The target is a PaaI family thioesterase from Syntrophomonadaceae: MNSGVNEKLFVLIRDSISKTPFYNLLGLTLNELGPGFAEIGIVTRPEHTNPLGLIHGGVYMAMADAAMGNAVRSLGVKAVTVECSTSLIAASGLNEKMVAQGKVLKAGKSLFFVEASLFCGDKLIAHSKGTFYKAGDIDI

The starting binder is a nanobody, numbered sequentially along its chain: QLQLVESGGGLVQAGGSLRLSCTASGSTGSMGWFRQGPGKEREFVAVISRNGFFIYYVDSVKGRFTISRDNAKNTLYLQMNSLKSEDTAVYYCAARSYDAPDELYWGKGTRVTVSS

Here is the predicted structure of the unmutated complex.
């Protein structure tokens, strides 16, 4: 869903996410993009588990980084992660839909302050904050 | 299949107000309003996330329109104030399914006509 992003930028970001090998490895999808907002989705699979059979903490962290990073990209910015700090609040099961909602809190000239909230249904399962550095503008 | 039904469209004088409603047949993620003016392509108007943490308006309606939702009633609202002739359009409700967030659904639209 395009929630107010320039159409050419929306298509570029959507296509870029669909072609990113790491996102394809995990099965991440773009559900929604708005100015300073992104929602990333996943359906949990056995490949997402840790040795205990729980969803690996790295999956939550990857979803949070993707949601926050693409929220910055929705403002027309090439961005690199400086910091991603994630609190893992609750476990999730297999064959469940998880979402990460990224929101830009502050768009500075060089630094972007971002948060993400991760949900399974209405249940908050993780929360993250991040700082991103502007590496350039996205050409459209 | 998620069903969306808009209401509250009509004829109004410039400077007047209308409130649009959209009722969904089930739980939704983000919901939004789009509009199509005469001889124009459909354009984005406003969006609200399920929890209300993300709200965004197109610049042409900012400060005049207010989007809101009532999740208990599965209902989306658009309060339209200080209406202009350029706001004349068919207004469409859009929603993402709560259970299938990648699925996008559209209402049939409600007509708003702003007369001078």

All structures and binding effects here are computed, and only experiments could confirm them.

## Variant 1

Binder V47 rests on target S3, R50 forms a salt bridge with target D122, and F54 lies against target G34 and F37. Do V47M, R50N and F54Y disrupt association?

Yes, predicted association is severely disrupted, and no reliable pose emerges. Losing the charge at 50 may contribute, but the mutations cannot be separated. The starting design remains the template for further mutations.

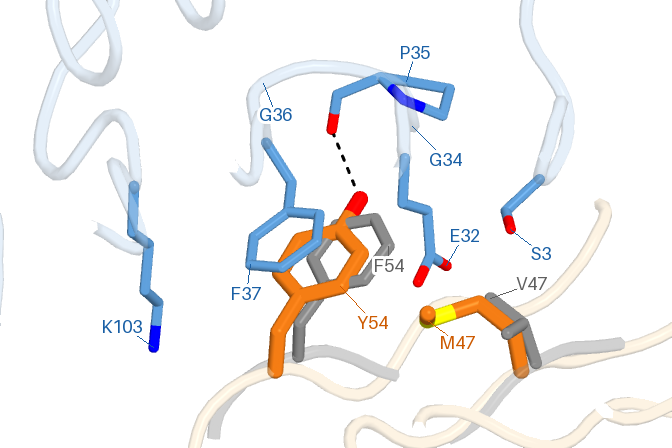
F54Y and V47M near target S3, G34 and F37, with old side chains gray, new ones orange and target residues blue. Only one of the repeated predictions is pictured each time, with dashes for its possible hydrogen bonds; the text follows the consensus of the predictions, so the two can differ.

## Variant 2

Binder R50 pairs with target D122, while Y56 touches target G4 and P35. Do R50K and Y56M weaken or strengthen association?

They greatly weaken it in the model, leaving the binder's placement uncertain. Lysine keeps the charge, so arginine's shape, the ring at 56, or both may matter.

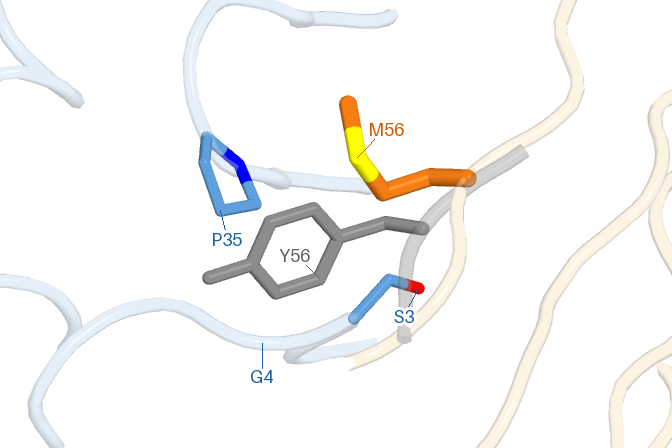
Y56M beside target S3, G4 and P35.

## Variant 3

Binder Y98 packs against and hydrogen-bonds to target G121 and D122, and L104 touches target M1. How do Y98H and L104I affect affinity?

Predicted affinity hardly changes, and the template stays. I104 still meets target M1, H98 makes no lasting contact, and binder F53 gains target E115. The tyrosine's bonds appear dispensable.

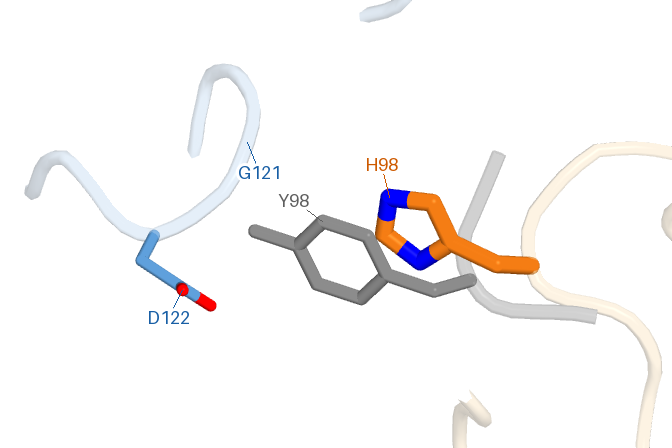
Y98H beside target G121 and D122.

## Variant 4

Binder S30 hydrogen-bonds to target E32, and F54 covers target G34 and F37. Do S30Y and F54L disrupt association?

Yes, modelled association suffers badly, with no dependable pose. Tyrosine may be too bulky at 30, or leucine may cover the target less well than a ring.

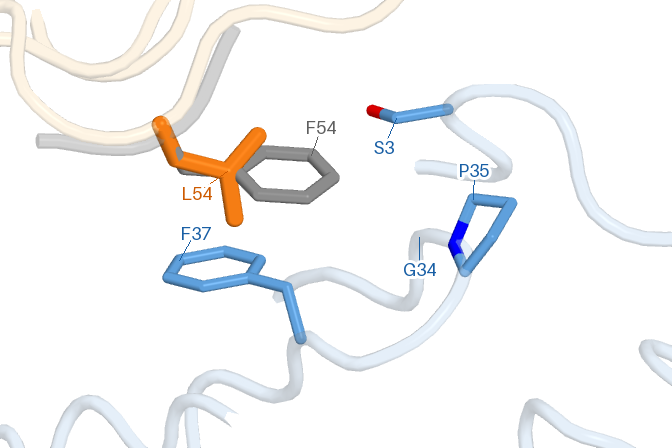
F54L laid onto the template's pose, near target G34, P35 and F37.

## Variant 5

Binder V47 sits on target S3, and A100 grazes target K97. Do V47K and A100Y weaken or strengthen association?

They sharply weaken predicted association, and the binder finds no clear position. A long, charged lysine may fit poorly in valine's place, though A100Y could also be responsible.

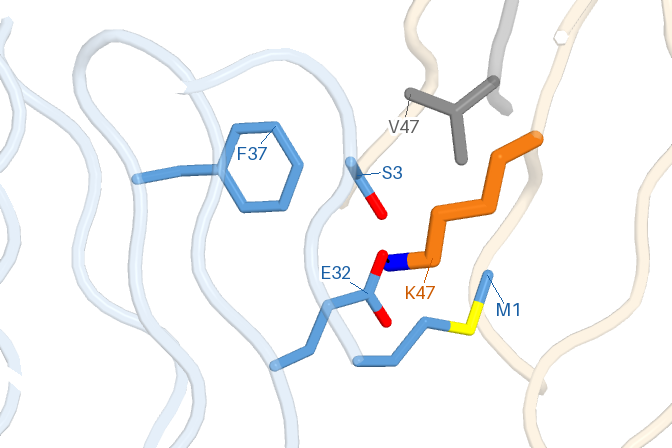
V47K near target M1, S3, E32 and F37.

## Variant 6

V47Y and A100E replace the same binder residues, beside target S3 and K97 respectively. What happens to affinity?

Computed affinity falls steeply, again without a trustworthy pose. Every larger residue tried at 47 has fared poorly, which suggests crowding, although none was tested alone.

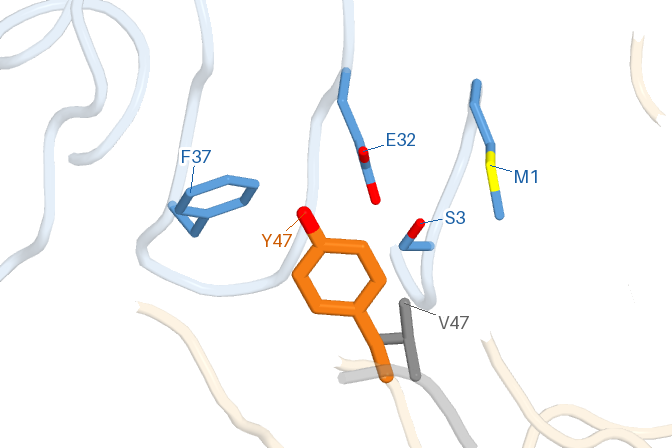
V47Y near target M1, S3, E32 and F37.

## Variant 7

Binder S49 has no stable partner, and F54 lies on target G34 and F37. Do S49T and F54Y disrupt association?

No, predicted association is strongly promoted, and this variant becomes the template. T49 packs against target F37. Y54 keeps the old contacts, reaches target K103 and hydrogen-bonds to the target's P35 backbone. Binder F53 gains target E115, while Y56 loses target G4. The added methyl and hydroxyl may both help, one through packing and the other by anchoring the ring.

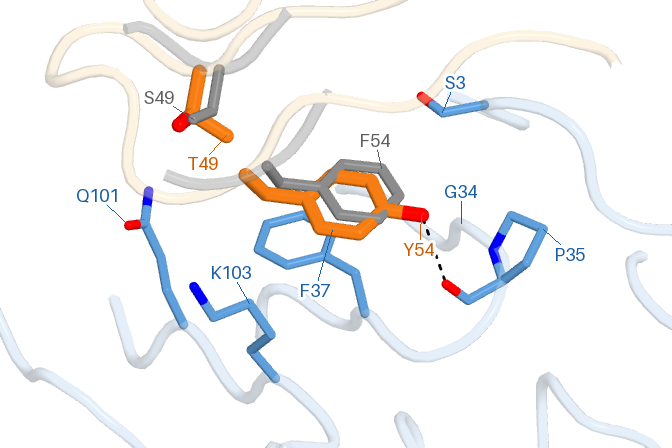
S49T and F54Y near target G34, P35, F37 and K103.

## Variant 8

Binder Y98 now touches target G121 and bonds to the D122 backbone, A100 brushes target K97, and L104 meets target M1. Do Y98L, A100Q and L104V weaken or strengthen association?

They strengthen it in the model, and all three join the template. L98 packs against target G121 and D122, Q100 hydrogen-bonds to target K97, and V104 retains target M1. Binder P101 settles onto target K97 and V99, Y54 trades packing on target K103 for P35, and D99 loses its backbone bond to target K97. Glutamine's reach and a better-seated loop may explain the gain.

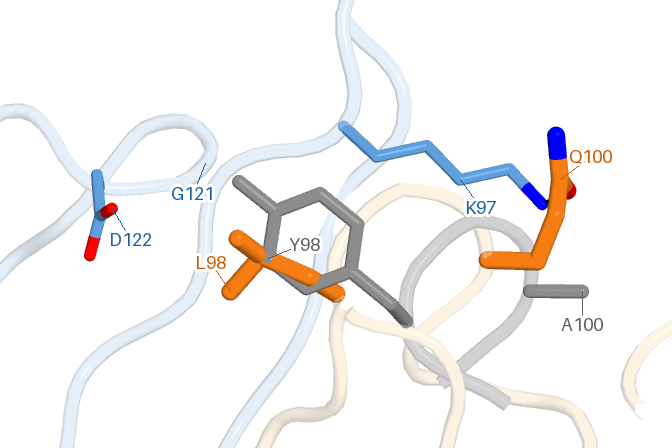
Y98L and A100Q near target K97, G121 and D122.

## Variant 9

Binder Y54 covers target G34, P35 and F37 and bonds to the P35 backbone, while D102 forms a salt bridge with target K97. How do Y54W and D102P affect affinity?

There is no discernible predicted effect, so the template stands. W54 loses the hydrogen bond but adds target S3 and K103, and P102 touches target N31. Binder L98 and P101 lose packing, but D99 takes over the salt bridge and Q100 bonds to target T29. Gains and losses seem to cancel.

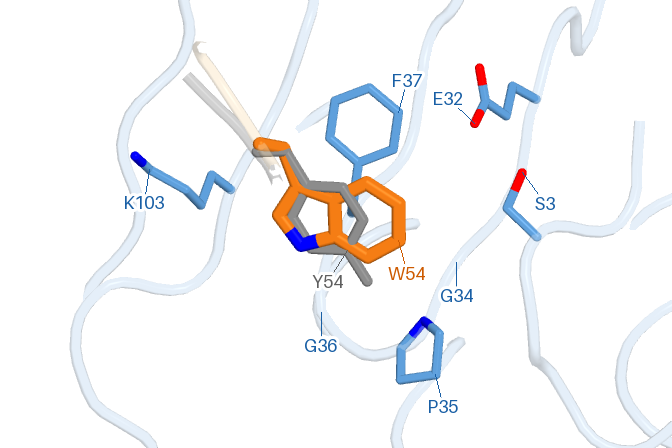
Y54W among target S3, G34, P35, F37 and K103.

## Variant 10

Binder Q100 hydrogen-bonds to target K97, and P101 rests on target K97 and V99. Do Q100E and P101L disrupt association?

Yes, computed association is heavily disrupted. Despite its opposite charge, E100 scarcely reaches target K97. L101 keeps target K97 but loses V99, and binder D102 loses its salt bridge. Removing proline may unsettle the loop, and another acid between binder D99 and D102 could add repulsion.

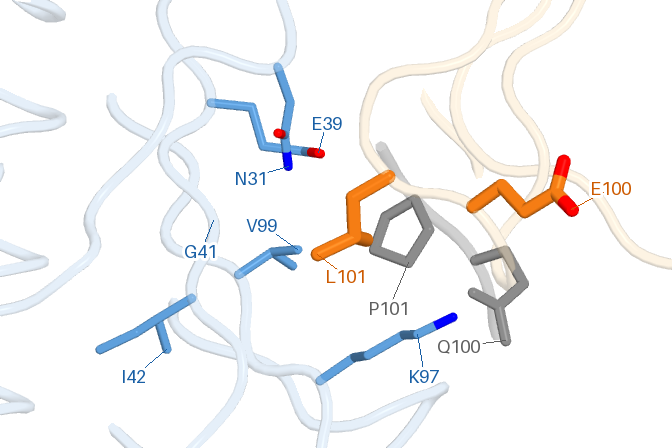
Q100E and P101L near target N31, K97 and V99.

## Variant 11

Binder Y54 sits on target G34, P35 and F37, and L98 on target G121 and D122. Do Y54R and L98F weaken or strengthen association?

They weaken predicted association. R54 keeps the backbone bond to target P35 but stops packing there. F98 retains leucine's partners, yet binder P101 and D102 lose their hold on target K97. Arginine may pack less well than a ring, and phenylalanine may shift the loop.

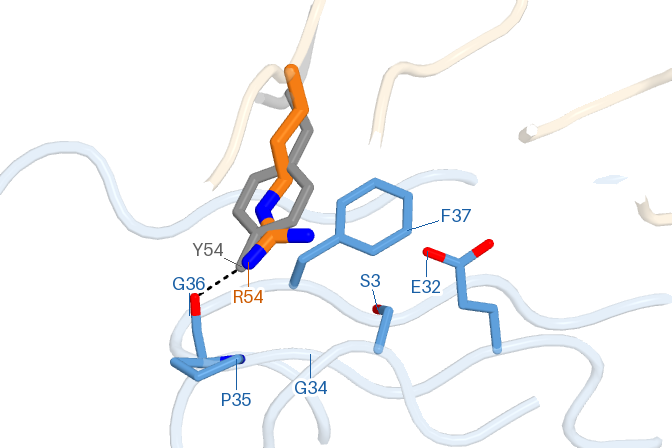
Y54R near target G34, P35 and F37.

## Variant 12

Binder R50 pairs with target D122, and Y54 spans target G34, P35 and F37. What do R50Y and Y54H do to affinity?

Modelled affinity drops greatly. Y50 touches target D122 without a salt bridge, H54 keeps only target F37, and contacts along binder 98–101 rearrange. The lost charge and smaller ring are plausible causes.

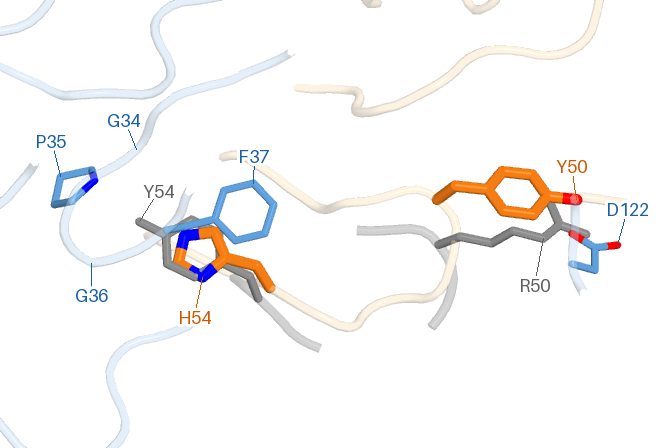
R50Y and Y54H near target P35, F37 and D122.

## Variant 13

Binder L98 lies against target G121 and D122, and P101 against target K97 and V99. Do L98I and P101G disrupt association?

Yes, association is predicted to suffer. I98 only skims target D122, and G101 hardly meets target K97. Isoleucine's earlier branching may spoil the fit, while glycine lacks proline's surface and rigidity.

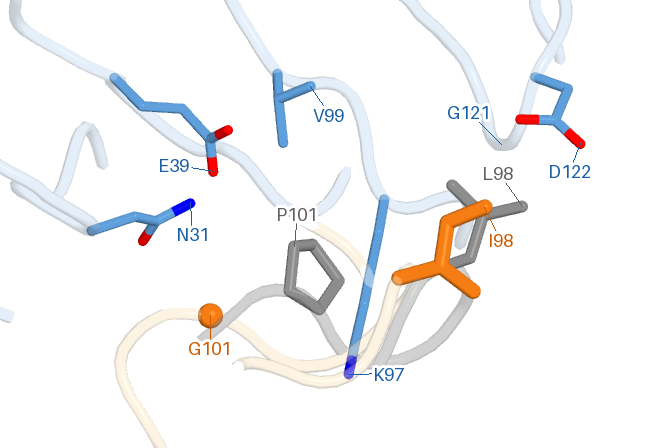
L98I and P101G near target K97, V99, G121 and D122.

## Variant 14

Binder Y54 covers target G34, P35 and F37, L98 meets target G121 and D122, and D102 pairs with target K97. Do Y54R, L98F and D102P weaken or strengthen association?

They greatly weaken computed association. R54 loses packing on target P35, F98 keeps only target G121, P102 just grazes target N31, and P101 leaves target V99. Only D102P distinguishes this from the milder loss in variant 11. That variant also lacks the salt bridge, so proline's backbone constraint may be the extra cost, though variant 9 tolerates it in a different context.

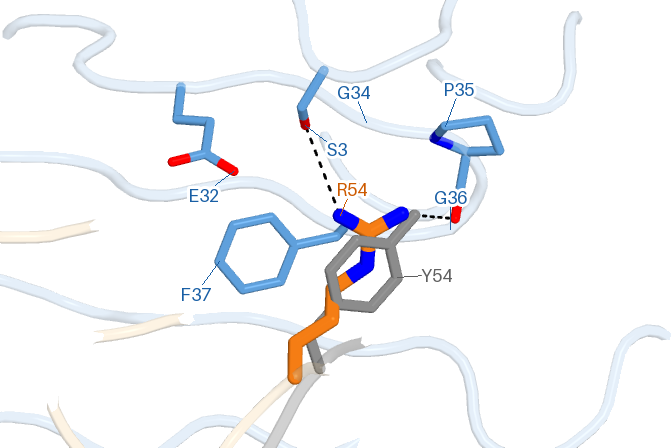
Y54R beside target G34, P35 and F37.

## Variant 15

Binder L98 contacts target G121 and D122, and P101 contacts target K97 and V99. How do L98Y and P101Y affect affinity?

Predicted affinity decreases. Both tyrosines keep those partners, with Y98 adding hydrogen bonds to target D122 and Y101 reaching target N31. However, binder D102 loses its salt bridge to target K97, suggesting that loop geometry outweighs the added contacts.

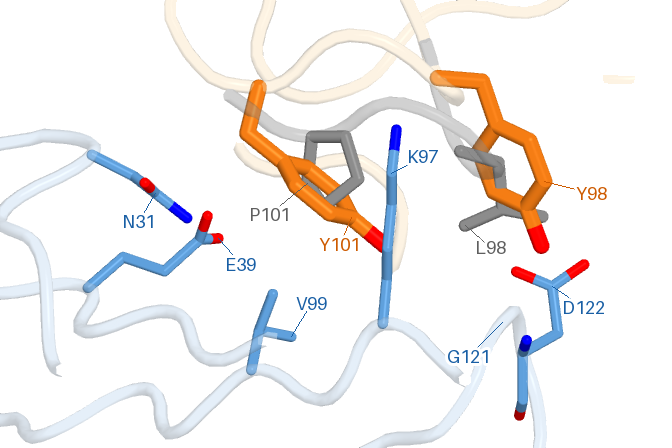
L98Y and P101Y near target N31, K97, V99 and D122.

## What the predictions favor

Variant 8 is the best design, with far better predicted binding than the start. It carries S49T, F54Y, Y98L, A100Q and L104V: QLQLVESGGGLVQAGGSLRLSCTASGSTGSMGWFRQGPGKEREFVAVITRNGFYIYYVDSVKGRFTISRDNAKNTLYLQMNSLKSEDTAVYYCAARSLDQPDEVYWGKGTRVTVSS

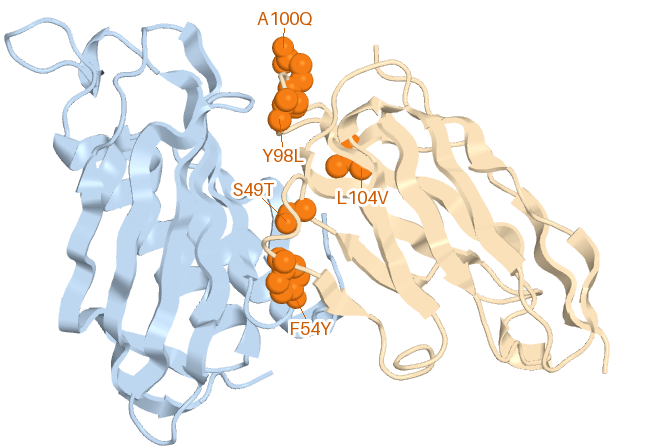
The final complex, with the target pale blue, the binder pale orange and side chains that differ from the start as orange spheres.

Against target G34, P35 and F37, the predictions favor threonine at binder 49 and a large aromatic at 54, either hydrogen-bonding tyrosine or possibly tryptophan. The target's acids suit polar and positive partners: binder R50 for D122, S30 for E32, and R96 for E32 and E39. Binder R96 is never varied, nor is F53, which packs on the target's strands.

In the binder's long loop, the favored set is leucine at 98 against target G121 and D122, proline at 101 over target K97 and V99, and glutamine at 100 plus a nearby aspartate for target K97. Binder 104 accepts several aliphatic residues against target M1.

The predictions discourage enlarging binder S30 or V47, replacing R50, Y56 or P101, and putting leucine, histidine or arginine at 54. Because the mutations come in groups, each of these preferences remains an inference.